# Mutating an antibody Fv against a Spo0A C-terminal domain-containing protein

The target was a sporulation initiation factor Spo0A C-terminal domain-containing protein from a Clostridiaceae bacterium, possibly just one domain of it. The site comprised a helix near the N-terminus, the following loop, and a second loop and helix later in the chain.

Target sequence: METRNREGLILIYACEFGLSLYKGTKYIRLILKHYMENGDFESAAGCKRAVSAAAKEAGIDTGNLKRGVLYSLRKNWAYGSAAAWKHYTGWEGAELPDKDAAIRLLCENYPAFEEKYTNGARIPSPWG

Starting Fv: VH: QVQLVQSGAEVKKPGSSVKVSCKASGGTSYSPYISWVRQAPGQGLEWMGSIVLTNGKANYAQKFQGRVTITADESTSTAYMELSSLRSEDTAVYYCARLLGEILDHWGQGTLVTVSS VL: DIQMTQSPSSVSASVGDRVTITCRASQGIDEQLNWYQQKPGKAPKLLIYAAEFLQSGVPSRFSGSGSGTDFTLTISSLQPEDFATYYCQQMSSGITFGQGTKVEIK

Here is the predicted structure of the unmutated complex.
């Protein structure tokens, strides 16, 4: 089995939540890249640092970065992304998780997605 | 694993219509989009349109606007493509495929439609 | 509509050869291009998405590159199972395919 590029896997993961590959993944892709690169998977601290690093790379403030991600996620909720949220994150709420919780759930559940797609080869902690 | 299973081959006369089905099964599909793509013998791929399974909203390639109707039955996870006013040039294999973030990542086996002259 | 033009229309090659296929968009599409492989009698199979990323299970001898209007699919060392037709597909505005490039045994 071929090793997948992490950036490509992040795109597929985000699209499972209904995001458009064209525009909807722009910011979450940066967040997840930094989340995996900084090696700290403790949810609150690691995700917060990833958001800050993604915002710096994108040249915008963290509030605007988060707003862009959440707008896209909310837009796609009605198109069936709730099933993906339940499957990948365990979220069972009637509405999208609140702003910071949604981003944290995406970050925290990405490593398990990556491990599944590398076909069961032993993957050390995703300390990338 | 997502699987897309299409209805069987059809032979049609010019001027008639054909309706091809595409059932999604195996593992739950998280993307609600199905596209239809056709391929005439010895020719390339041609996108016809797509549908959102969860609300039935379809969009169409301009070439097929007015002749193609794409519908869905969410309860059975089945999409349908109907092409009307058939001509011999419509002889082709018709594929359905899952659209994930504008990628056609899983394809049905294809349905040959032959329009006899 | 965005037109996609592939070159060459066909290439005759031997096992072990490096094969390069190009795809040109009629207007800029950033990285919004996918590549598909199709063997006779079979459905197309996604090979590369977003210009450069390999689909799961695709061998590393395949690579994609490009941005804007000019894109390339490369097979670094052609294998017997790679004799097929290859299509590019843009996703910037609607969906359109290139006309295909047939890779044949020499």
């Amino acid at each position: 089995m071929e090793t997948r590029n992490r950036e490509g896997l992040i795109l597929i993961y985000a699209c499972e939540f209904g995001l458009s590959l064209y525009k909807g993944t722009k910011y979450i892709r940066l967040i997840l890249k930094h989340y995996m690169e900084n090696g700290d998977f403790e949810s609150a601290a690691g995700c917060k640092r990833a958001v800050s690093a993604a915002a710096k790379e994108a040249g915008i403030d963290t509030g605007n970065l988060k707003r862009g991600v959440l707008y896209s996620l909310r837009k796609n909720w009605a198109y069936g992304s709730a099933a993906a949220w339940k499957h990948y994150t365990g979220w069972e709420g009637a509405e999208l998780p609140d702003k910071d919780a949604a981003i944290r759930l995406l970050c925290e559940n990405y490593p398990a997605f990556e491990e599944k797609y590398t076909n069961g080869a032993r993957i050390p902690s995703p300390w990338g | 694993q997502v699987q897309l299973v299409q209805s069987g081959a059809e032979v049609k006369k010019p001027g008639s219509s054909v309706k091809v089905s595409c059932k999604a099964s195996g593992g739950t599909s998280y993307s609600p989009y199905i596209s239809w793509v056709r391929q005439a013998p010895g020719q390339g791929l041609e996108w016809m349109g797509s549908i959102v399974l969860t609300n039935g909203k379809a969009n169409y390639a301009q070439k097929f606007q007015g002749r193609v109707t794409i519908t869905a039955d969410e309860s059975t996870s089945t999409a349908y493509m109907e092409l009307s006013s058939l001509r011999s040039e419509d002889t082709a294999v018709y594929y359905c495929a899952r659209l994930l973030g504008e990628i056609l990542d899983h394809w049905g086996q294809g349905t040959l439609v032959t329009v006899s002259s | 509509d965005i037109q996609m033009t592939q070159s060459p229309s066909s290439v005759s090659a031997s096992v072990g050869d490096r094969v390069t296929i190009t795809c040109r968009a009629s207007q800029g599409i950033d990285e919004q291009l996918n590549w598909y492989q199709q063997k006779p009698g079979k459905a197309p199979k996604l090979l590369i998405y977003a210009a450069e990323f390999l689909q799961s299970g695709v061998p590393s001898r395949f690579s994609g590159s490009g941005s804007g209007t000019d894109f390339t699919l490369t097979i670094s060392s052609l294998q017997p199972e790679d004799f097929a037709t290859y299509y590019c597909q843009q996703m910037s505005s609607g969906i359109t395919f290139g006309q295909g490039t047939k890779v044949e045994i020499k």

All structures and binding effects described here were computed, not measured. Numbering is sequential along each chain. Antibody residues are labelled VH or VL, and unlabelled residues belong to the target.

## Mutant 1

Combining VH Y30K, VL Y49N and VL S56T was predicted to be strongly deleterious. No reliable pose emerged. VH Y30 had lain against A83, A84, H87 and Y88, and VL Y49 against G8, L11 and I12, each also making a hydrogen bond. Losing both rings probably mattered more than altering VL S56, which only grazed Y117.

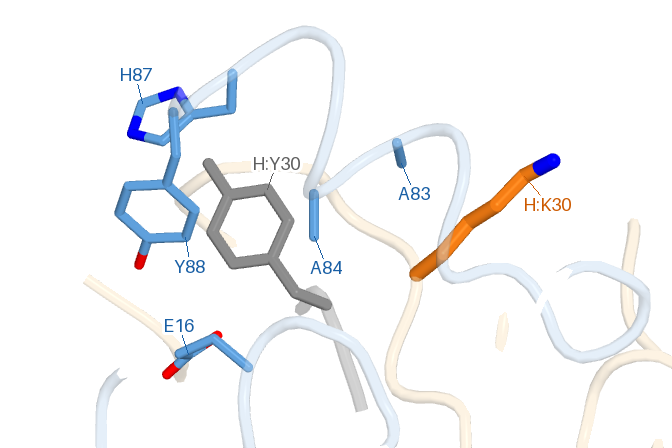
VH Y30K overlaid on the earlier pose near A83, A84, H87 and Y88, with the old side chain gray, the new one orange and target residues blue. Dashes in these pictures mark polar contacts in a single prediction; the text counts only contacts that most of the models share.

## Mutant 2

With VH P32V, N55R and G101L, the Fv was far less likely to bind, by the model. It could not be placed with confidence. VH P32 and N55 had bordered Y79, while VH G101 had skimmed C15, L19 and L21, where a leucine may have been hard to accommodate.

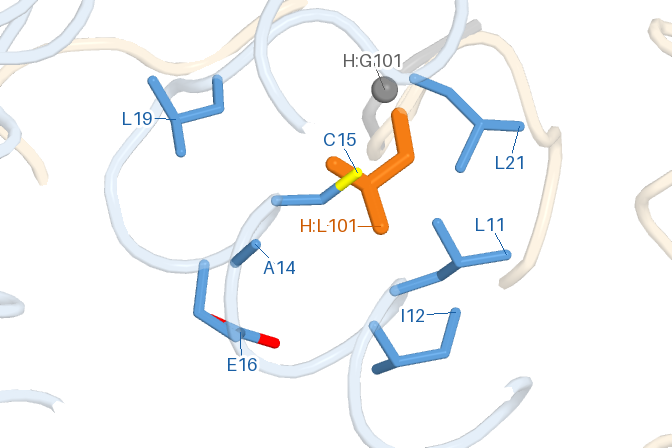
VH G101L overlaid on the earlier pose near C15, L19 and L21.

## Mutant 3

The pair VH S31N and VL Q55W was predicted to be beneficial, and this mutant became the running best. Neither original residue had made steady contact. VL W55 now packed against I12, I123 and S125, plausibly covering hydrophobic surface with its indole, while VH N31 lightly touched C15 and E16. Elsewhere, VH N55 exchanged packing on Y79 for a hydrogen bond to the A78 backbone, and VL E31 and Q32 gained contacts with Y22 and K23, respectively.

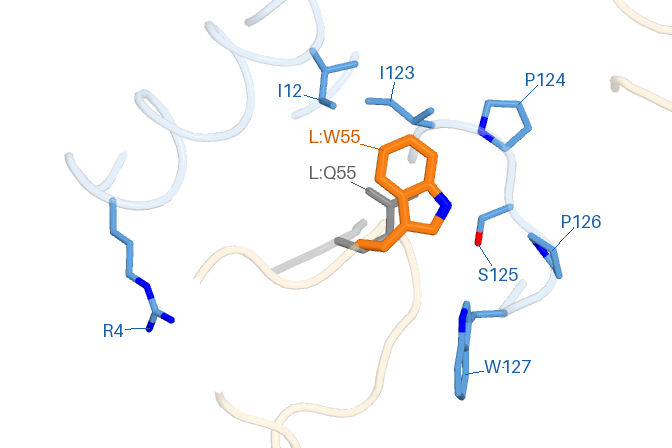
VL Q55W with I12, I123 and S125.

## Mutant 4

The mutant carrying VH S29N, Y33F and E102N was expected to be a much weaker binder than the running best. Its placement was uncertain. VH E102 had packed on S20 and hydrogen-bonded to the L21 backbone, which a shorter, neutral asparagine might not reach. VH Y33 had bonded to the Y79 backbone, and VH S29 had only brushed A83.

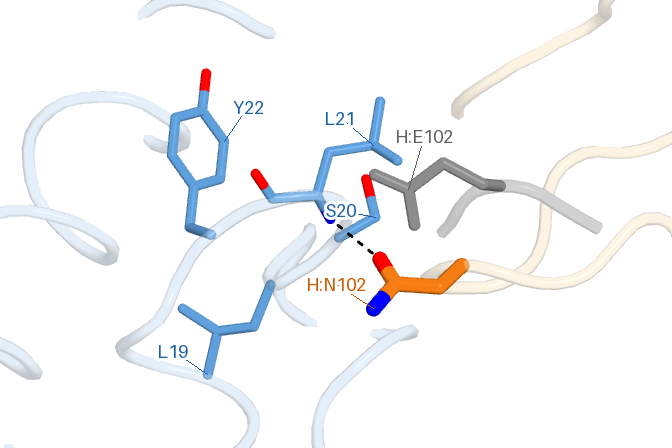
VH E102N beside S20 and L21.

## Mutant 5

VH L100A with VL E31I was predicted to be highly deleterious. The model found no dependable pose. Alanine removed most of a side chain that had covered I12, C15 and E16, and isoleucine could not reproduce the hydrogen bond from VL E31 to Y22. Either loss may have contributed.

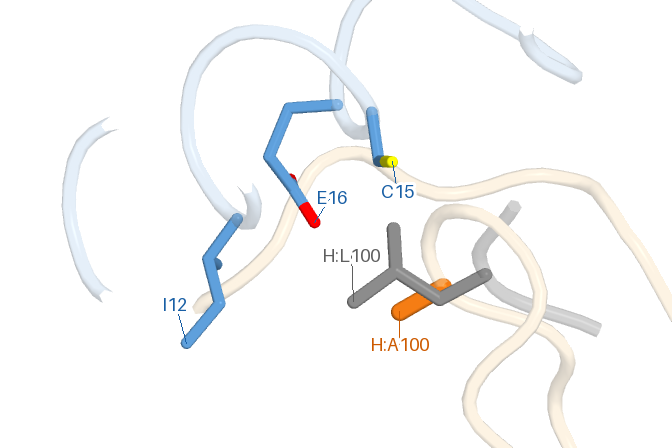
VH L100A with I12, C15 and E16.

## Mutant 6

VH N55D and G101A together made binding much less likely, by the model. No convincing complex formed. Aspartate lacks the amide donor that VH N55 presumably offered the A78 backbone. VH G101 had lain close to C15, L19, S20 and L21, where even a methyl group might disturb the fit.

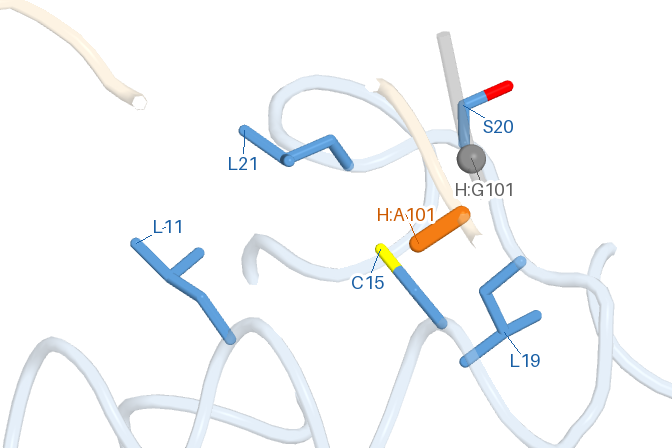
VH G101A overlaid on the earlier pose near C15, L19, S20 and L21.

## Mutant 7

Introducing VH G101L, VL S56P and VL M91F gave a mutant expected to bind far more weakly. VH L101 packed against G18, L19, S20 and N76, but neighbouring VH L100 lost I12, suggesting a displaced CDR-H3. VL P56 added packing on G8 and I12 but lacked serine's hydrogen bond to the I123 backbone. VL F91 only grazed L21, where methionine had packed, and the bond from VH N55 to A78 disappeared.

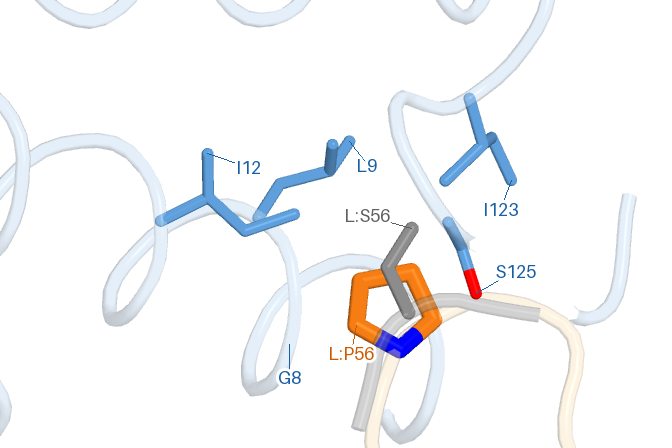
VL S56P near G8, I12, I123 and S125, with the old binder overlaid on the new pose.

## Mutant 8

The combination of VH Y33E, V52Y and T54H was predicted to be severely deleterious. VH Y33 and V52 had both packed on Y79, whereas the glutamate made no steady contact and the new tyrosine only skimmed G18, N76 and Y79. VH H54 gained packing and a hydrogen bond at G80, apparently too little to compensate.

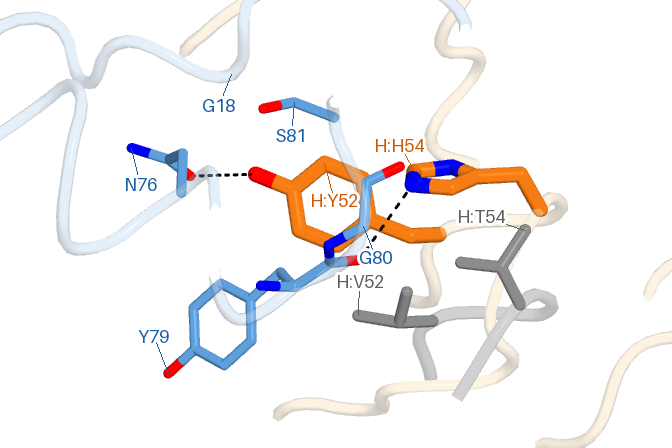
VH V52Y and T54H near N76, Y79 and G80.

## Mutant 9

With VH S29F, VH Y33I and VL M91G, the Fv was more likely to bind, by the model, and became the running best. The mutated residues' own contacts did not explain this. VH F29 and VL G91 made no steady contact, the latter giving up L21, and VH I33 kept only a light touch on Y79. The benefit may have been indirect: VH R98 gained a salt bridge to E16 and VH E102 packed on L21, although VL E31 lost its bond to Y22 and VL Q32 its contact with K23.

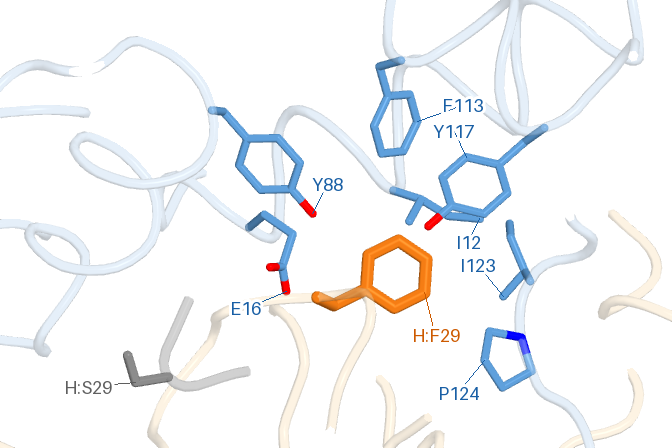
VH S29F with E16, Y88, F113 and Y117, with the old binder overlaid on the new pose.

## Mutant 10

VH T28S plus VL F53N was expected to yield a far weaker binder. No pose was trustworthy. VH T28 had made no steady contact, so the likelier cause was replacing the VL F53 ring, which had spanned R4, E7, G8 and L11, with a small polar amide.

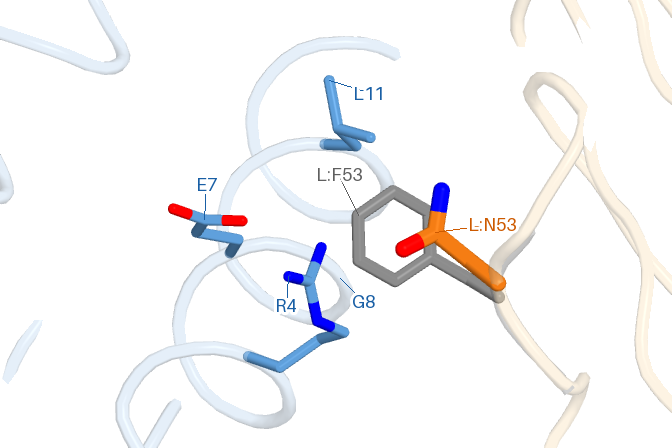
VL F53N overlaid on the earlier pose near R4, E7, G8 and L11.

## Mutant 11

The model rated VH N31M with VH L100V as much less likely to bind. It could not settle on a pose. VH N31 had by now formed a hydrogen bond to the C15 backbone, which methionine could not replace. Valine, shorter and branched nearer the backbone, may have failed to cover C15 and E16 as VH L100 had.

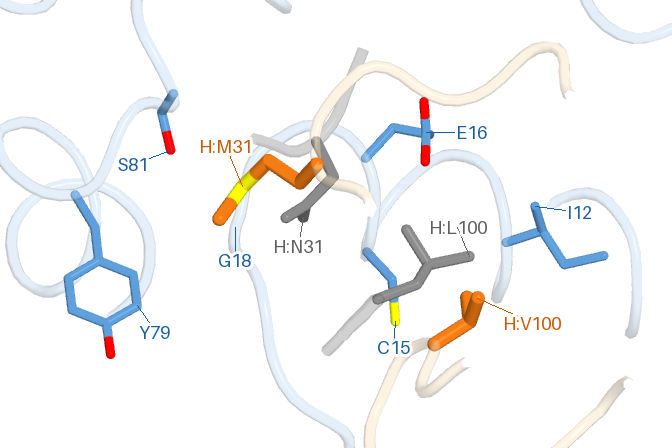
VH N31M and L100V near I12, C15 and E16.

## Mutant 12

VH L100N with VL S56T was predicted to be deleterious. VH N100 stayed against C15 and hydrogen-bonded to E16, but offered less nonpolar surface than leucine. VL T56 kept the backbone bond to S125 yet lost the bond to the I123 backbone, and VH E102 no longer packed on L21.

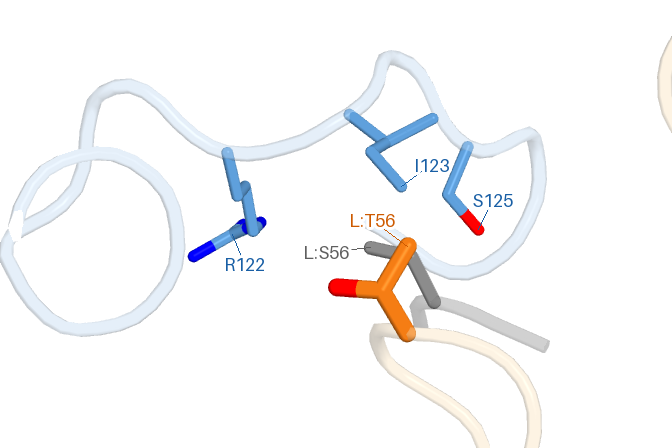
VL S56T with R122, I123 and S125.

## Mutant 13

Despite their conservative chemistry, VH Y30F and V52I were expected to weaken binding greatly. VH F30 still packed on A83, A84 and H87, but without a hydroxyl it lost the hydrogen bond to H87. VH I52 only brushed Y79, where valine had packed. New contacts with E16, Y88 and Y117 apparently did not offset these changes or the lost packing of VH L100 on E16, VL Y49 on I12 and VL F53 on G8.

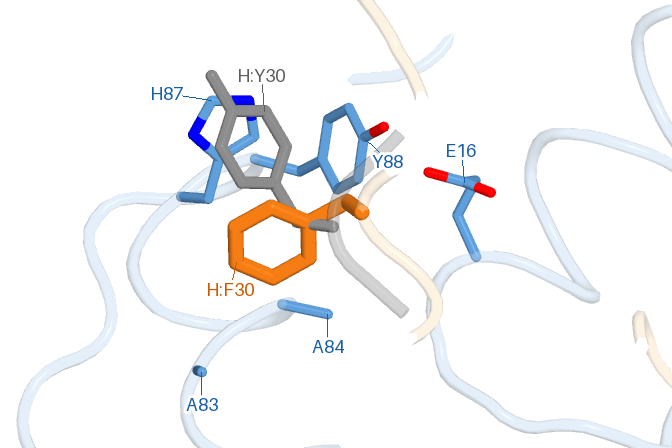
VH Y30F with E16, A84, H87 and Y88.

## Mutant 14

VH F29L with VH P32R left the Fv far less likely to bind, by the model. Its position on the target was unresolved. VH F29 had made no steady contact, while VH P32 had rested on G80. Exchanging a rigid proline for a long, charged arginine may have unsettled CDR-H1.

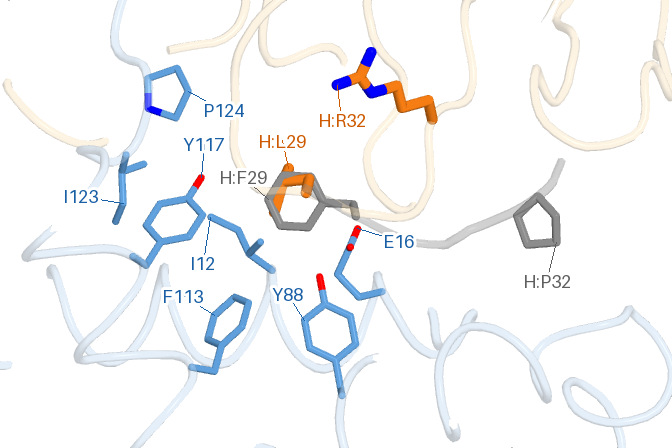
VH F29L and P32R, shown with E16, Y88, F113 and Y117.

## Mutant 15

The pairing of VH T54Q and VL F53D was predicted to be strongly deleterious. The pose shifted: VL D53 left the ring's patch on R4, E7, G8 and L11 and merely grazed R29, while the light contact at VH position 54 moved from G80 to A83. The salt bridge to E16 and the hydrogen bonds to C15 and A78 were lost. As in mutant 10, a small polar residue seemed a poor substitute for VL F53.

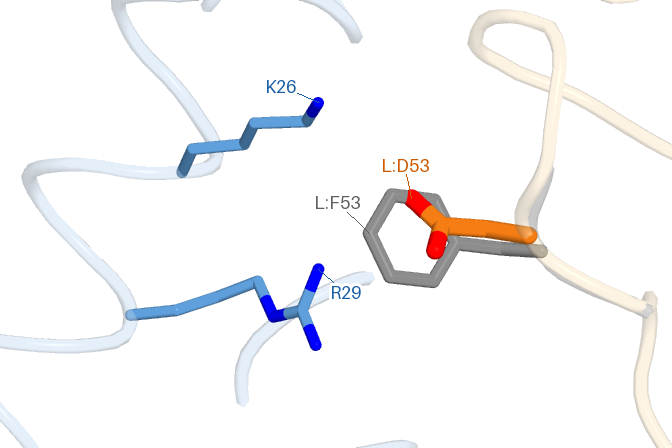
VL F53D near K26 and R29, with the old binder overlaid on the new pose.

## Mutant 16

The mutant with VH K57I and VL Q32A was expected to be a stronger binder and became the running best. VL A32 packed on both L21 and Y22, where glutamine had engaged only Y22, so the smaller side chain may have let this loop sit closer. VL S92 also reached Y22, and VH E102 traded packing on L21 for a hydrogen bond to S20. VH I57 only skimmed A78 and Y79, whereas lysine had packed on Y79.

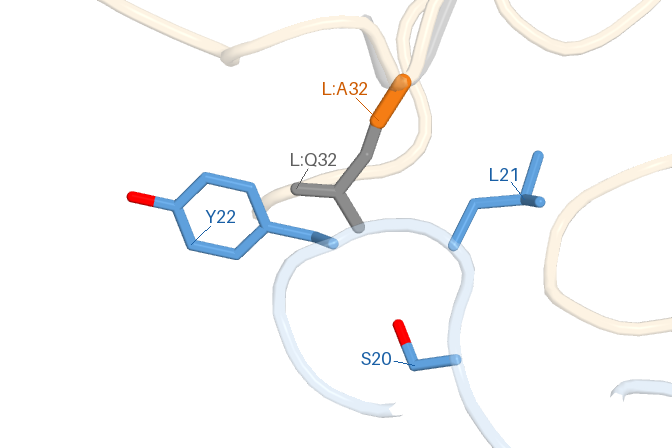
VL Q32A with S20, L21 and Y22.

## Mutant 17

VL I29V with VL A51V was predicted to be deleterious. The contacts offered no explanation: VL position 29 still grazed Y22, VL position 51 still made no steady contact, and VL E31 even gained a salt bridge to R29.

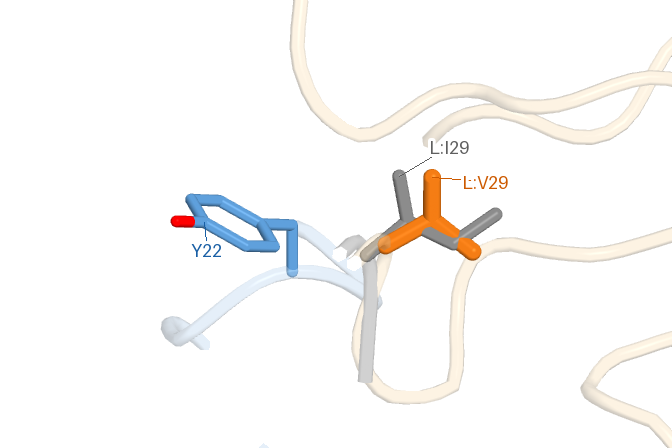
VL I29V beside Y22.

## The final design

Mutant 16 was the best overall, with a confidently modelled interface, and was expected to be a much stronger binder than the starting Fv. It carried VH S29F, S31N, Y33I and K57I, and VL Q32A, Q55W and M91G.

Final Fv: VH: QVQLVQSGAEVKKPGSSVKVSCKASGGTFYNPIISWVRQAPGQGLEWMGSIVLTNGIANYAQKFQGRVTITADESTSTAYMELSSLRSEDTAVYYCARLLGEILDHWGQGTLVTVSS VL: DIQMTQSPSSVSASVGDRVTITCRASQGIDEALNWYQQKPGKAPKLLIYAAEFLWSGVPSRFSGSGSGTDFTLTISSLQPEDFATYYCQQGSSGITFGQGTKVEIK

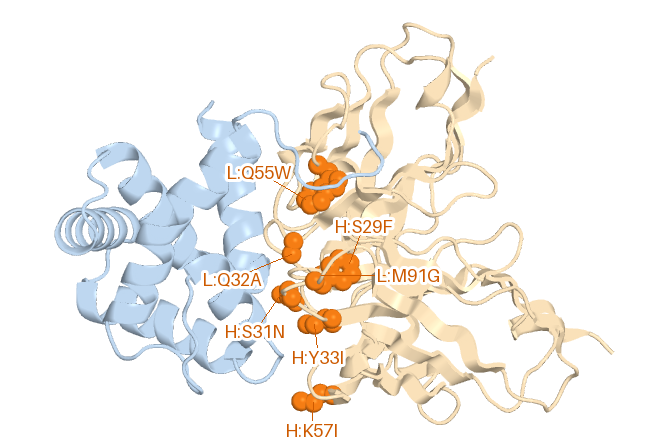
The final complex, with the target pale blue, the binder pale orange and side chains that differ from the start as orange spheres.

## What the predictions favored

Because mutations always came in groups, preferences at individual positions remained inferences. Along the N-terminal helix, the predictions favored large hydrophobic side chains: VL F53 on E7, G8 and L11, VL Y49 on G8 and I12, VL W55 between I12 and I123, and VH L100 on I12, C15 and E16. VH Y30 supplied another ring against A84, H87 and Y88, and VL framework residues lay against W127.

Polar groups were favored where they had a partner. VH N31, VH N55 and VL S56 bonded to the backbones of C15, A78 and I123, respectively, and VH E102 to S20 and L21. Salt bridges joined VH R98 to E16, VL E52 to R4 and VL D30 to K23.

Near L21 and Y22, the predictions favored small residues at VH 101, VL 32 and VL 91, and they favored keeping VH V52 on Y79 and VH P32 on G80. They argued against enlarging VH G101, replacing VH Y30 or VL S56, and putting smaller or polar residues in place of VH L100, VL Y49 or VL F53.